# Designing a minibinder for a Bacteroidales outer membrane protein

How can a small protein grip a surface where long, positively charged side chains lie beside oily and aromatic ones? That is the problem posed by this site on an outer membrane beta-barrel domain-containing protein from Bacteroidales. All structures and outcomes here are model predictions, not experimental results.

Target: MMKKTVLALAIVLGSFAASAQNDLGKQLWRNFNVGWNVYRTQDYRWRNMFIGSGYLQRFEALPKAYVYGGMNINWSKYTIYGTGRYALMANDAVLKTTSFSIPLNAGYQVFRTKGFRLNLYTGPTFEMILASKLDGNTYDNINRFQTGWTAGSTLQFLYLFRARVAYSYYPTSLLSDFHMPRSAFTLSIGF

Starting 64-residue binder, the first lead: PLSFGERVKYSLLYVEAEKKEPPYEGDDEERAAKAATPEGKAAAAERQRLADEAKRRGWDIEKQ

Backbone model:
């Protein structure tokens, strides 16, 4: 049953967090980041800011590889053009959302020199839209659960400073009334 | 725990020591020869000393 599955998942996640609490805290500080997503077509414009962090796991058997699981809070603004395929009205409409997202990435170190690393990564992103407003009014004709795929790179300097650049595609529809997929170019920085 | 400025300081010193060690890739015989020099051995010892000191103060450079 759905309620028992959710409870079981919460118990498993809580147990993992408790057993890794000290290491988890260090990882969350290490992986803290802020960033932006942007995209523009003839049909819409998407501008976004996010903050987040996550956990990175490496492997002895393949030391250049890693997996990363993150958690982000996102603030998005969509301008949906009245002349585009997804027009909600004759004039342009502004949709603002607050969302939570979980990127899951597999990455690989493709280049390393003294004090510099370059990683490439790819993976899905799962998003839950928590709040949405169209021109200032609560708007419910959206699909709150979204899935996308990201590919990108991470630049790390001096074992400390990090920058990420990426591209994401969300094939799921943002709006209930149209099939409106989304794309984004990402820039983020972390310490 | 280390402040951000102290972490930058440790990172810079760590990288300075790394620069005196062999590159991560390249001819194995040349890399081994460079590591065996007195300069290479001293650099490896200093790099490890810095990493251990930072780790005792709460920051594991080598896991970054």
């Amino acid at each position: 049953m759905m309620k028992k599955t959710v409870l079981a998942l919460a118990i498993v996640l809580g147990s993992f967090a408790a057993s890794a609490q000290n290491d988890l805290g260090k990882q969350l500080w290490r992986n803290f980041n802020v960033g932006w997503n942007v995209y523009r077509t003839q049909d819409y414009r998407w501008r976004n800011m996010f903050i987040g962090s996550g956990y990175l796991q490496r492997f002895e058997a393949l030391p250049k590889a890693y997996v990363y699981g993150g958690m982000n809070i996102n603030w998005s603004k969509y301008t949906i053009y009245g002349t585009g395929r997804y027009a909600l009205m004759a004039n342009d409409a502004v949709l603002k959302t607050t969302s939570f997202s979980i990127p899951l990435n597999a990455g690989y170190q493709v280049f390393r020199t003294k004090g510099f690393r370059l990683n490439l990564y790819t993976g899905p992103t799962f998003e839950m839209i928590l709040a949405s407003k169209l021109d200032g009014n609560t708007y419910d004709n959206i699909n709150r659960f979204q899935t996308g795929w990201t590919a990108g790179s991470t630049l790390q300097f001096l074992y400390l400073f990090r920058a990420r650049v990426a591209y994401s595609y969300y094939p799921t529809s943002l709006l209930s009334d149209f099939h409106m997929p989304r794309s984004a170019f990402t820039l983020s920085i972390g310490f | 725990p280390l402040s951000f400025g102290e972490r930058v300081k440790y990172s810079l010193l760590y990288v300075e020591a790394e620069k005196k060690e062999p590159p991560y890739e390249g001819d194995d015989e040349e890399r081994a020869a460079k590591a065996a020099t007195p300069e290479g051995k001293a650099a490896a010892a200093e790099r490890q000393r810095l990493a251990d000191e930072a780790k005792r103060r709460g920051w594991d450079i080598e896991k970054q």

Substitutions are always in the binder, and each candidate is made from the current lead.

## Candidate 1

Problem: How should F4R, E29R and I61L together rank against the current lead?

Solution: Far below it in predicted binding, with no reliable pose. In the lead, first-helix Phe4 rests on the target's Leu160, Phe161 and Phe191, an oily patch that probably suits arginine poorly. However, loop residue Ile61 also touches the target's Tyr159, and second-helix Glu29, though it makes no lasting contact, has its charge reversed, so the cause is unresolved.

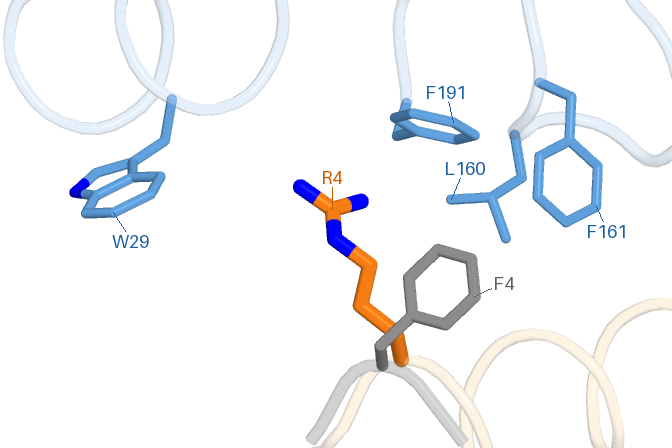
F4R (old side chain gray, new orange) with target Leu160, Phe161 and Phe191 in blue. Each close-up shows one of several predicted models, with close polar atoms joined by dashes; only those that persist from model to model count as bonds in the text.

## Candidate 2

Problem: Is Q64N favourable or unfavourable for binding?

Solution: Favourable, the model predicts. At the binder's tip, Gln64 makes backbone hydrogen bonds to the target's Arg30 and Arg117. Asn64 bonds instead to Arg30, Gln156, Arg162 and the backbone of Tyr159. The shorter amide seems to seat the chain end better among these polar groups. This becomes the current lead.

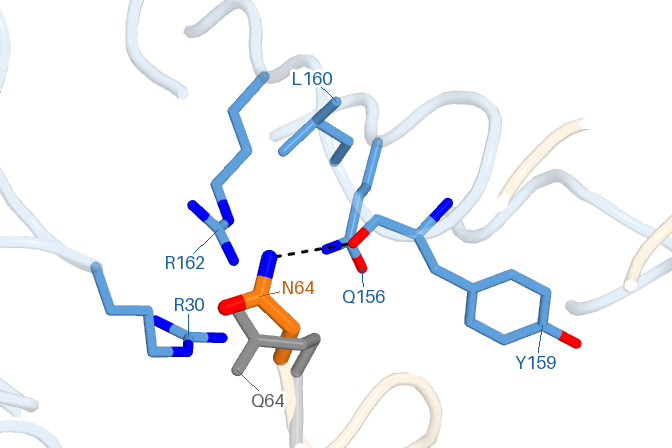
Q64N with target Arg30, Gln156, Tyr159 and Arg162.

## Candidate 3

Problem: Do E21D and N64K give the target a stronger partner?

Solution: No, a much weaker one is predicted, and its placement is uncertain. Lysine at the tip would bring positive charge toward the target's arginines. The other substitution shortens loop residue Glu21, whose backbone bonds to the target's Lys114, and may also contribute.

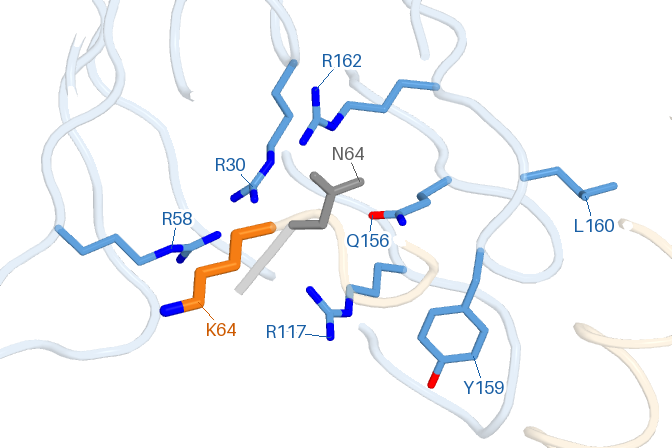
N64K with target Arg30, Arg117, Gln156 and Arg162.

## Candidate 4

Problem: Where does E18W rank against the current lead?

Solution: Far below it in modelled binding, without a dependable pose. From the first helix, Glu18 forms a salt bridge with the target's Arg112 and hydrogen bonds with Lys114, Gly115 and Tyr159. Bulky, uncharged tryptophan presumably cannot fit this polar network.

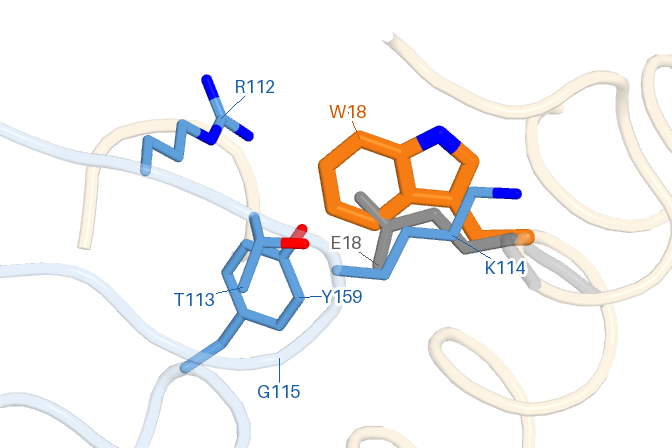
E18W with target Arg112, Lys114, Gly115 and Tyr159.

## Candidate 5

Problem: Is the pair E18D and K63M favourable?

Solution: Yes, predicted binding improves. Asp18 keeps the negative charge but pairs with the target's Lys114 instead of Arg112. In the binder's tail, Lys63 offers a backbone bond to the target's Arg58, whereas Met63 lies against Arg58 and Phe59. Trading a positive charge for a flexible, oily chain plausibly helps there, though neither substitution is tested alone. Both carry forward.

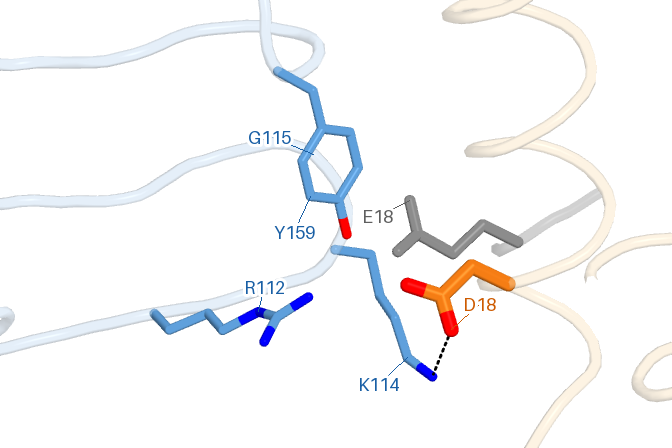
E18D with target Arg112, Lys114 and Tyr159.

## Candidate 6

Problem: Do F4V, D18E and E25Q make a stronger partner?

Solution: Yes, a stronger one is predicted. Val4 touches only the target's Phe191, while the binder's Val8 picks up Phe161. Restored Glu18 regains the target's Arg112, Gly115 and Tyr159. Loop residue Gln25 bonds to Arg112's backbone, where Glu25 has no steady contact. Any of these could account for the gain, and all enter the current lead.

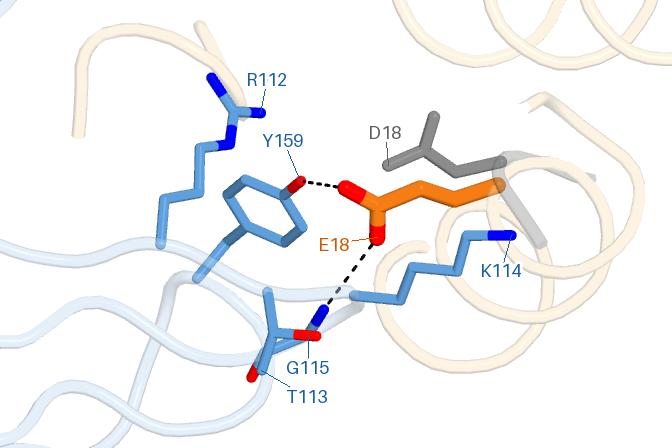
D18E with target Arg112, Lys114, Gly115 and Tyr159.

## Candidate 7

Problem: How should R7L, R47E and E62T rank?

Solution: Far below the current lead by prediction, with no trustworthy pose. Threonine cannot make tail residue Glu62's salt bridges to the target's Arg112 and Arg117, a likely cost. The candidate also replaces first-helix Arg7, which lies against the target's Arg30 and Leu160, and reverses the charge of third-helix Arg47.

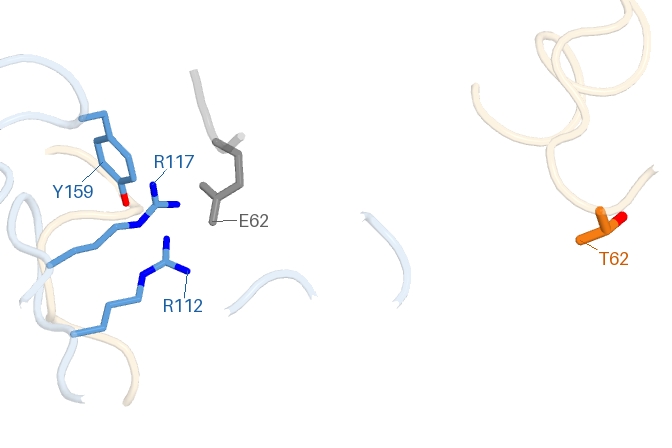
E62T laid onto the earlier design's pose, with target Arg112 and Arg117.

## Candidate 8

Problem: Are R47E and N64Q favourable or unfavourable together?

Solution: Strongly unfavourable in the prediction, with no settled pose. The binder's Arg47 sits near the target's Arg112, so glutamate might seem attractive, yet both candidates carrying it fare badly. N64Q also undoes an earlier gain, so R47E cannot be singled out.

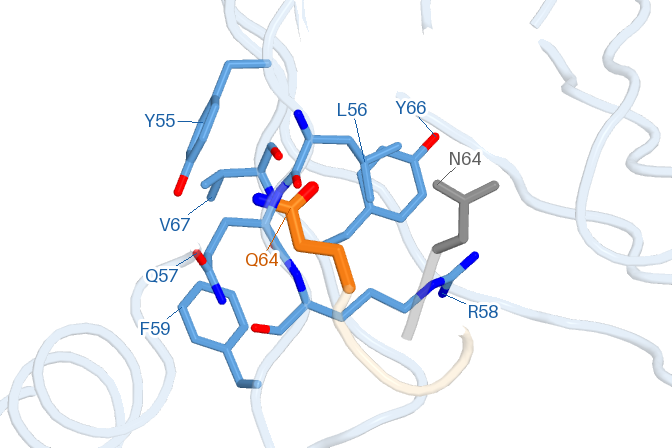
N64Q laid onto the earlier design's pose, with target Leu56, Arg58 and Phe59.

## Candidate 9

Problem: Does M63I give the target a stronger partner?

Solution: No, a far weaker one is expected. Met63 lies along the target's Arg58, Phe59 and Glu60, but Ile63 moves to Arg30 and Leu56. The binder's Val4 and Arg7 lose their contacts too. Oiliness alone seems insufficient, and branching near the backbone may misplace the tail.

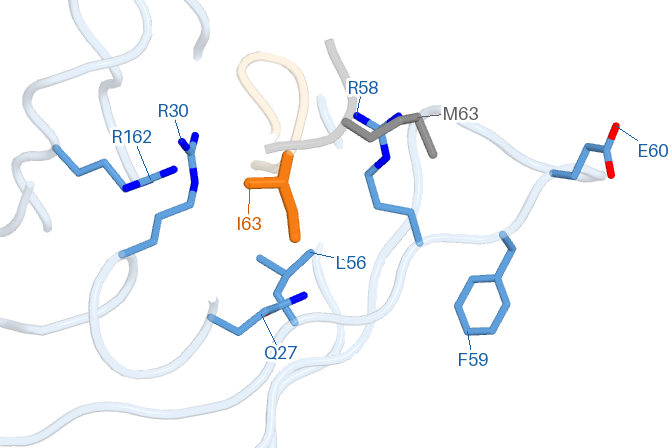
M63I with target Arg30, Leu56, Arg58 and Phe59.

## Candidate 10

Problem: Where does R7K rank?

Solution: Below the current lead in predicted binding. Arg7 rests against the target's Arg30 and Leu160. Lys7 keeps Leu160 but merely brings like charge near Arg30, and the binder's Val15, Gly58 and Trp59 each lose a contact. Arginine's flat, spread-out charge may tolerate a neighbouring arginine better.

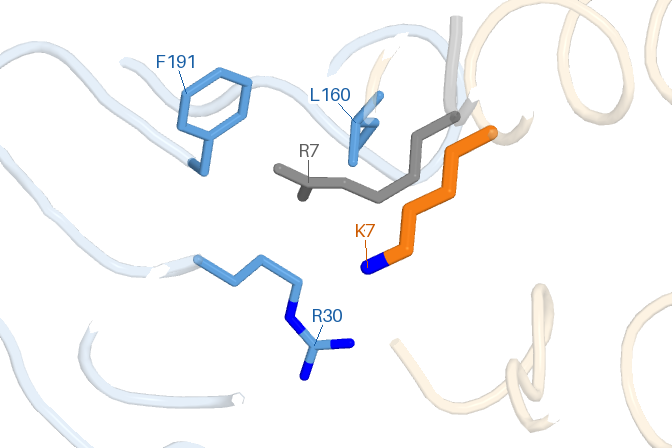
R7K with target Arg30 and Leu160.

## Candidate 11

Problem: Is K19E with Y24P favourable?

Solution: No, it is computed to be very unfavourable. Loop residue Tyr24 bonds to the target's Arg112 and covers Arg112, Thr113 and Lys114, whereas Pro24 only grazes Lys114. In the first helix, Glu19 still touches Lys114 but lacks Lys19's backbone bond. Losing the aromatic ring is the likelier cause, though it is not isolated.

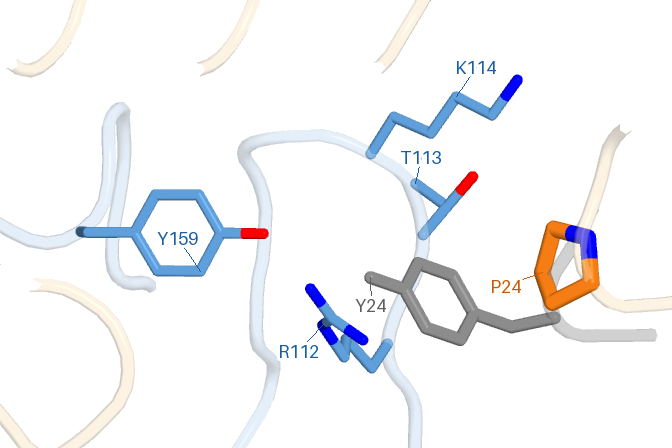
Y24P with target Arg112, Thr113 and Lys114.

## Candidate 12

Problem: Do S11A and Y14D make a stronger partner?

Solution: No, the model predicts a much weaker one and cannot place it reliably. Both positions lie in the first helix. Alanine lacks the hydroxyl with which Ser11 bonds to the backbone of the target's Leu158, and aspartate lacks the ring that Tyr14 sets against Tyr159. Either loss could matter.

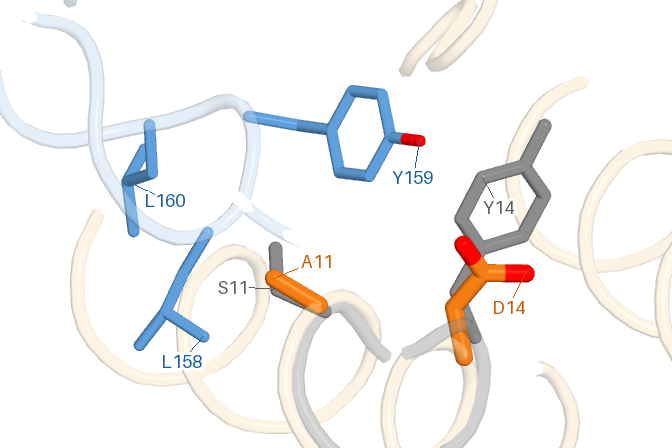
S11A and Y14D laid onto the earlier design's pose, with target Leu158 and Tyr159.

## Candidate 13

Problem: How should E18R with E21Q rank?

Solution: Far below the current lead in computed binding. Of Glu18's target partners, Arg18 keeps only Lys114, and Gln21 loses the backbone bond to that residue. The binder's Val15 slips off the target's Gly115, Leu158 and Tyr159. Positive charge facing a positive loop plausibly dislodges the helix.

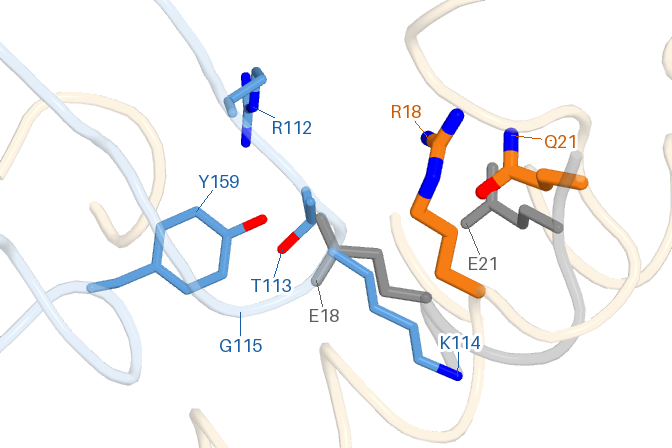
E18R and E21Q with target Arg112, Lys114 and Tyr159.

## Candidate 14

Problem: Are S11K, E18Q and Q25H favourable or unfavourable?

Solution: Heavily unfavourable by prediction, leaving the pose in doubt. Neutral Gln18 cannot form a salt bridge with the target's Arg112. Lys11 puts a long, charged chain beside the target's Leu158, and His25 replaces the amide that bonds to Arg112's backbone. Their effects cannot be separated.

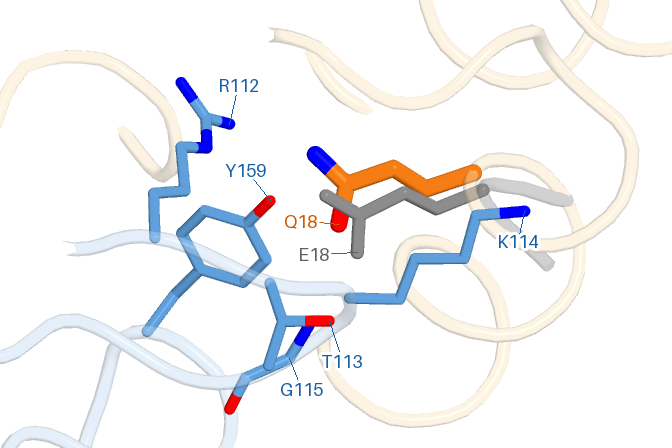
E18Q laid onto the earlier design's pose, with target Arg112, Lys114 and Tyr159.

## Candidate 15

Problem: Do Y24W and M63P give the target a stronger partner?

Solution: No, a far weaker one is predicted, with no convincing pose. Tryptophan is larger than Tyr24 and lacks its hydroxyl for bonding to the target's Arg112. Proline stiffens the tail and lacks Met63's reach toward the target's Arg58 and Phe59. Either could be responsible.

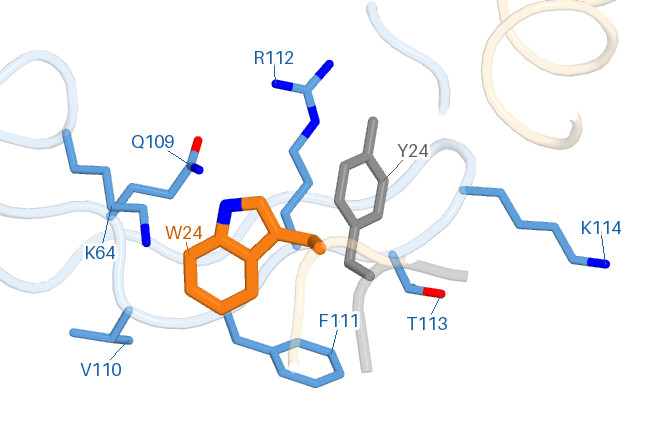
Y24W with target Arg112, Thr113 and Lys114.

## Candidate 16

Problem: Where do V4F, Q25E and N64Q rank together?

Solution: Far below the current lead in predicted binding. All restore starting residues. Phe4 touches the target's Phe161 again, but the binder's Val8 loses it. Glu25 drops the bond to the target's Arg112, and Gln64 drops those to Gln156, Arg162 and Tyr159. This agrees with the earlier preference for Asn64, without isolating it.

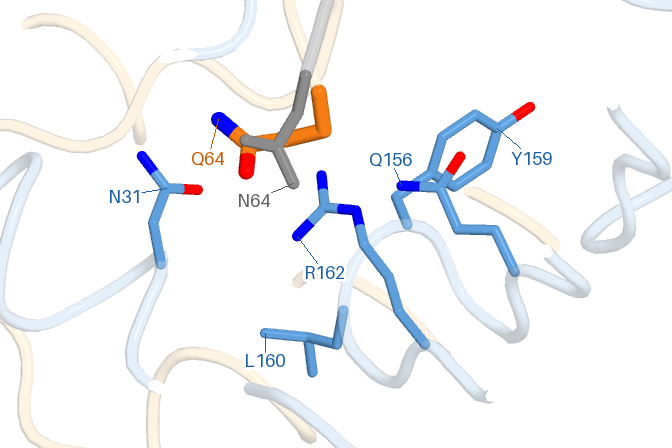
N64Q with target Gln156, Tyr159 and Arg162.

## Candidate 17

Problem: Is S11P with L12V favourable?

Solution: No, it is modelled as strongly unfavourable, and no firm pose emerges. The binder's Ser11 and Leu12 both meet the target's Leu158. Proline removes the hydroxyl and may kink the first helix, while valine shortens the oily contact, so both could contribute.

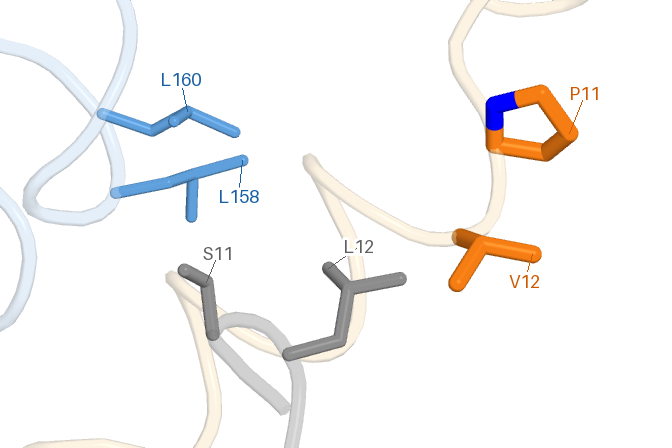
S11P and L12V laid onto the earlier design's pose, with target Leu158 and Leu160.

## What the target wants

The best design is candidate 6, carrying F4V, E25Q, K63M and Q64N. Its predicted binding is far better than the start's, and its interface is modelled with confidence.

Final binder: PLSVGERVKYSLLYVEAEKKEPPYQGDDEERAAKAATPEGKAAAAERQRLADEAKRRGWDIEMN

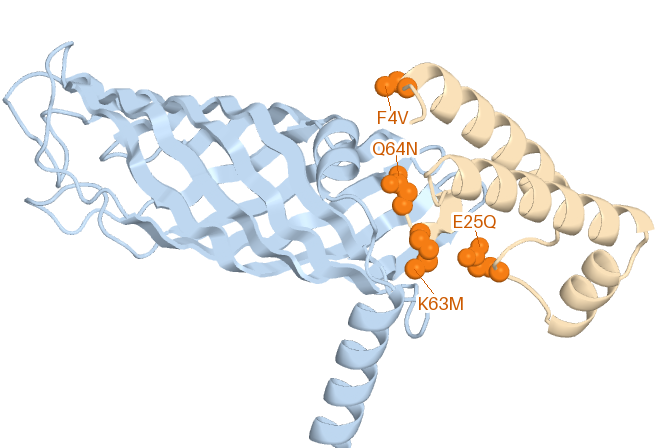
The final complex, target pale blue and binder pale orange, with side chains that differ from the start as orange spheres.

The predictions favor a first helix that sets Val4, Val8, Leu12, Tyr14 and Val15 against the target's oily Leu158, Tyr159, Phe161 and Phe191, with Ser11 adding a hydrogen bond. Toward the target's positive Arg112, Lys114 and Arg117, they favor acidic side chains at binder positions 18 and 62, supported by Tyr24 and Gln25. The binder's tail does best with flexible Met63 and short, polar Asn64.

Single substitutions give the firmest guidance: the model prefers arginine to lysine at 7, glutamate to tryptophan at 18, methionine to isoleucine at 63, and asparagine to glutamine at 64. Combined substitutions suggest, less certainly, avoiding positive charge at 4, 11, 18 or 64, proline at 11, 24 or 63, and glutamate at 47.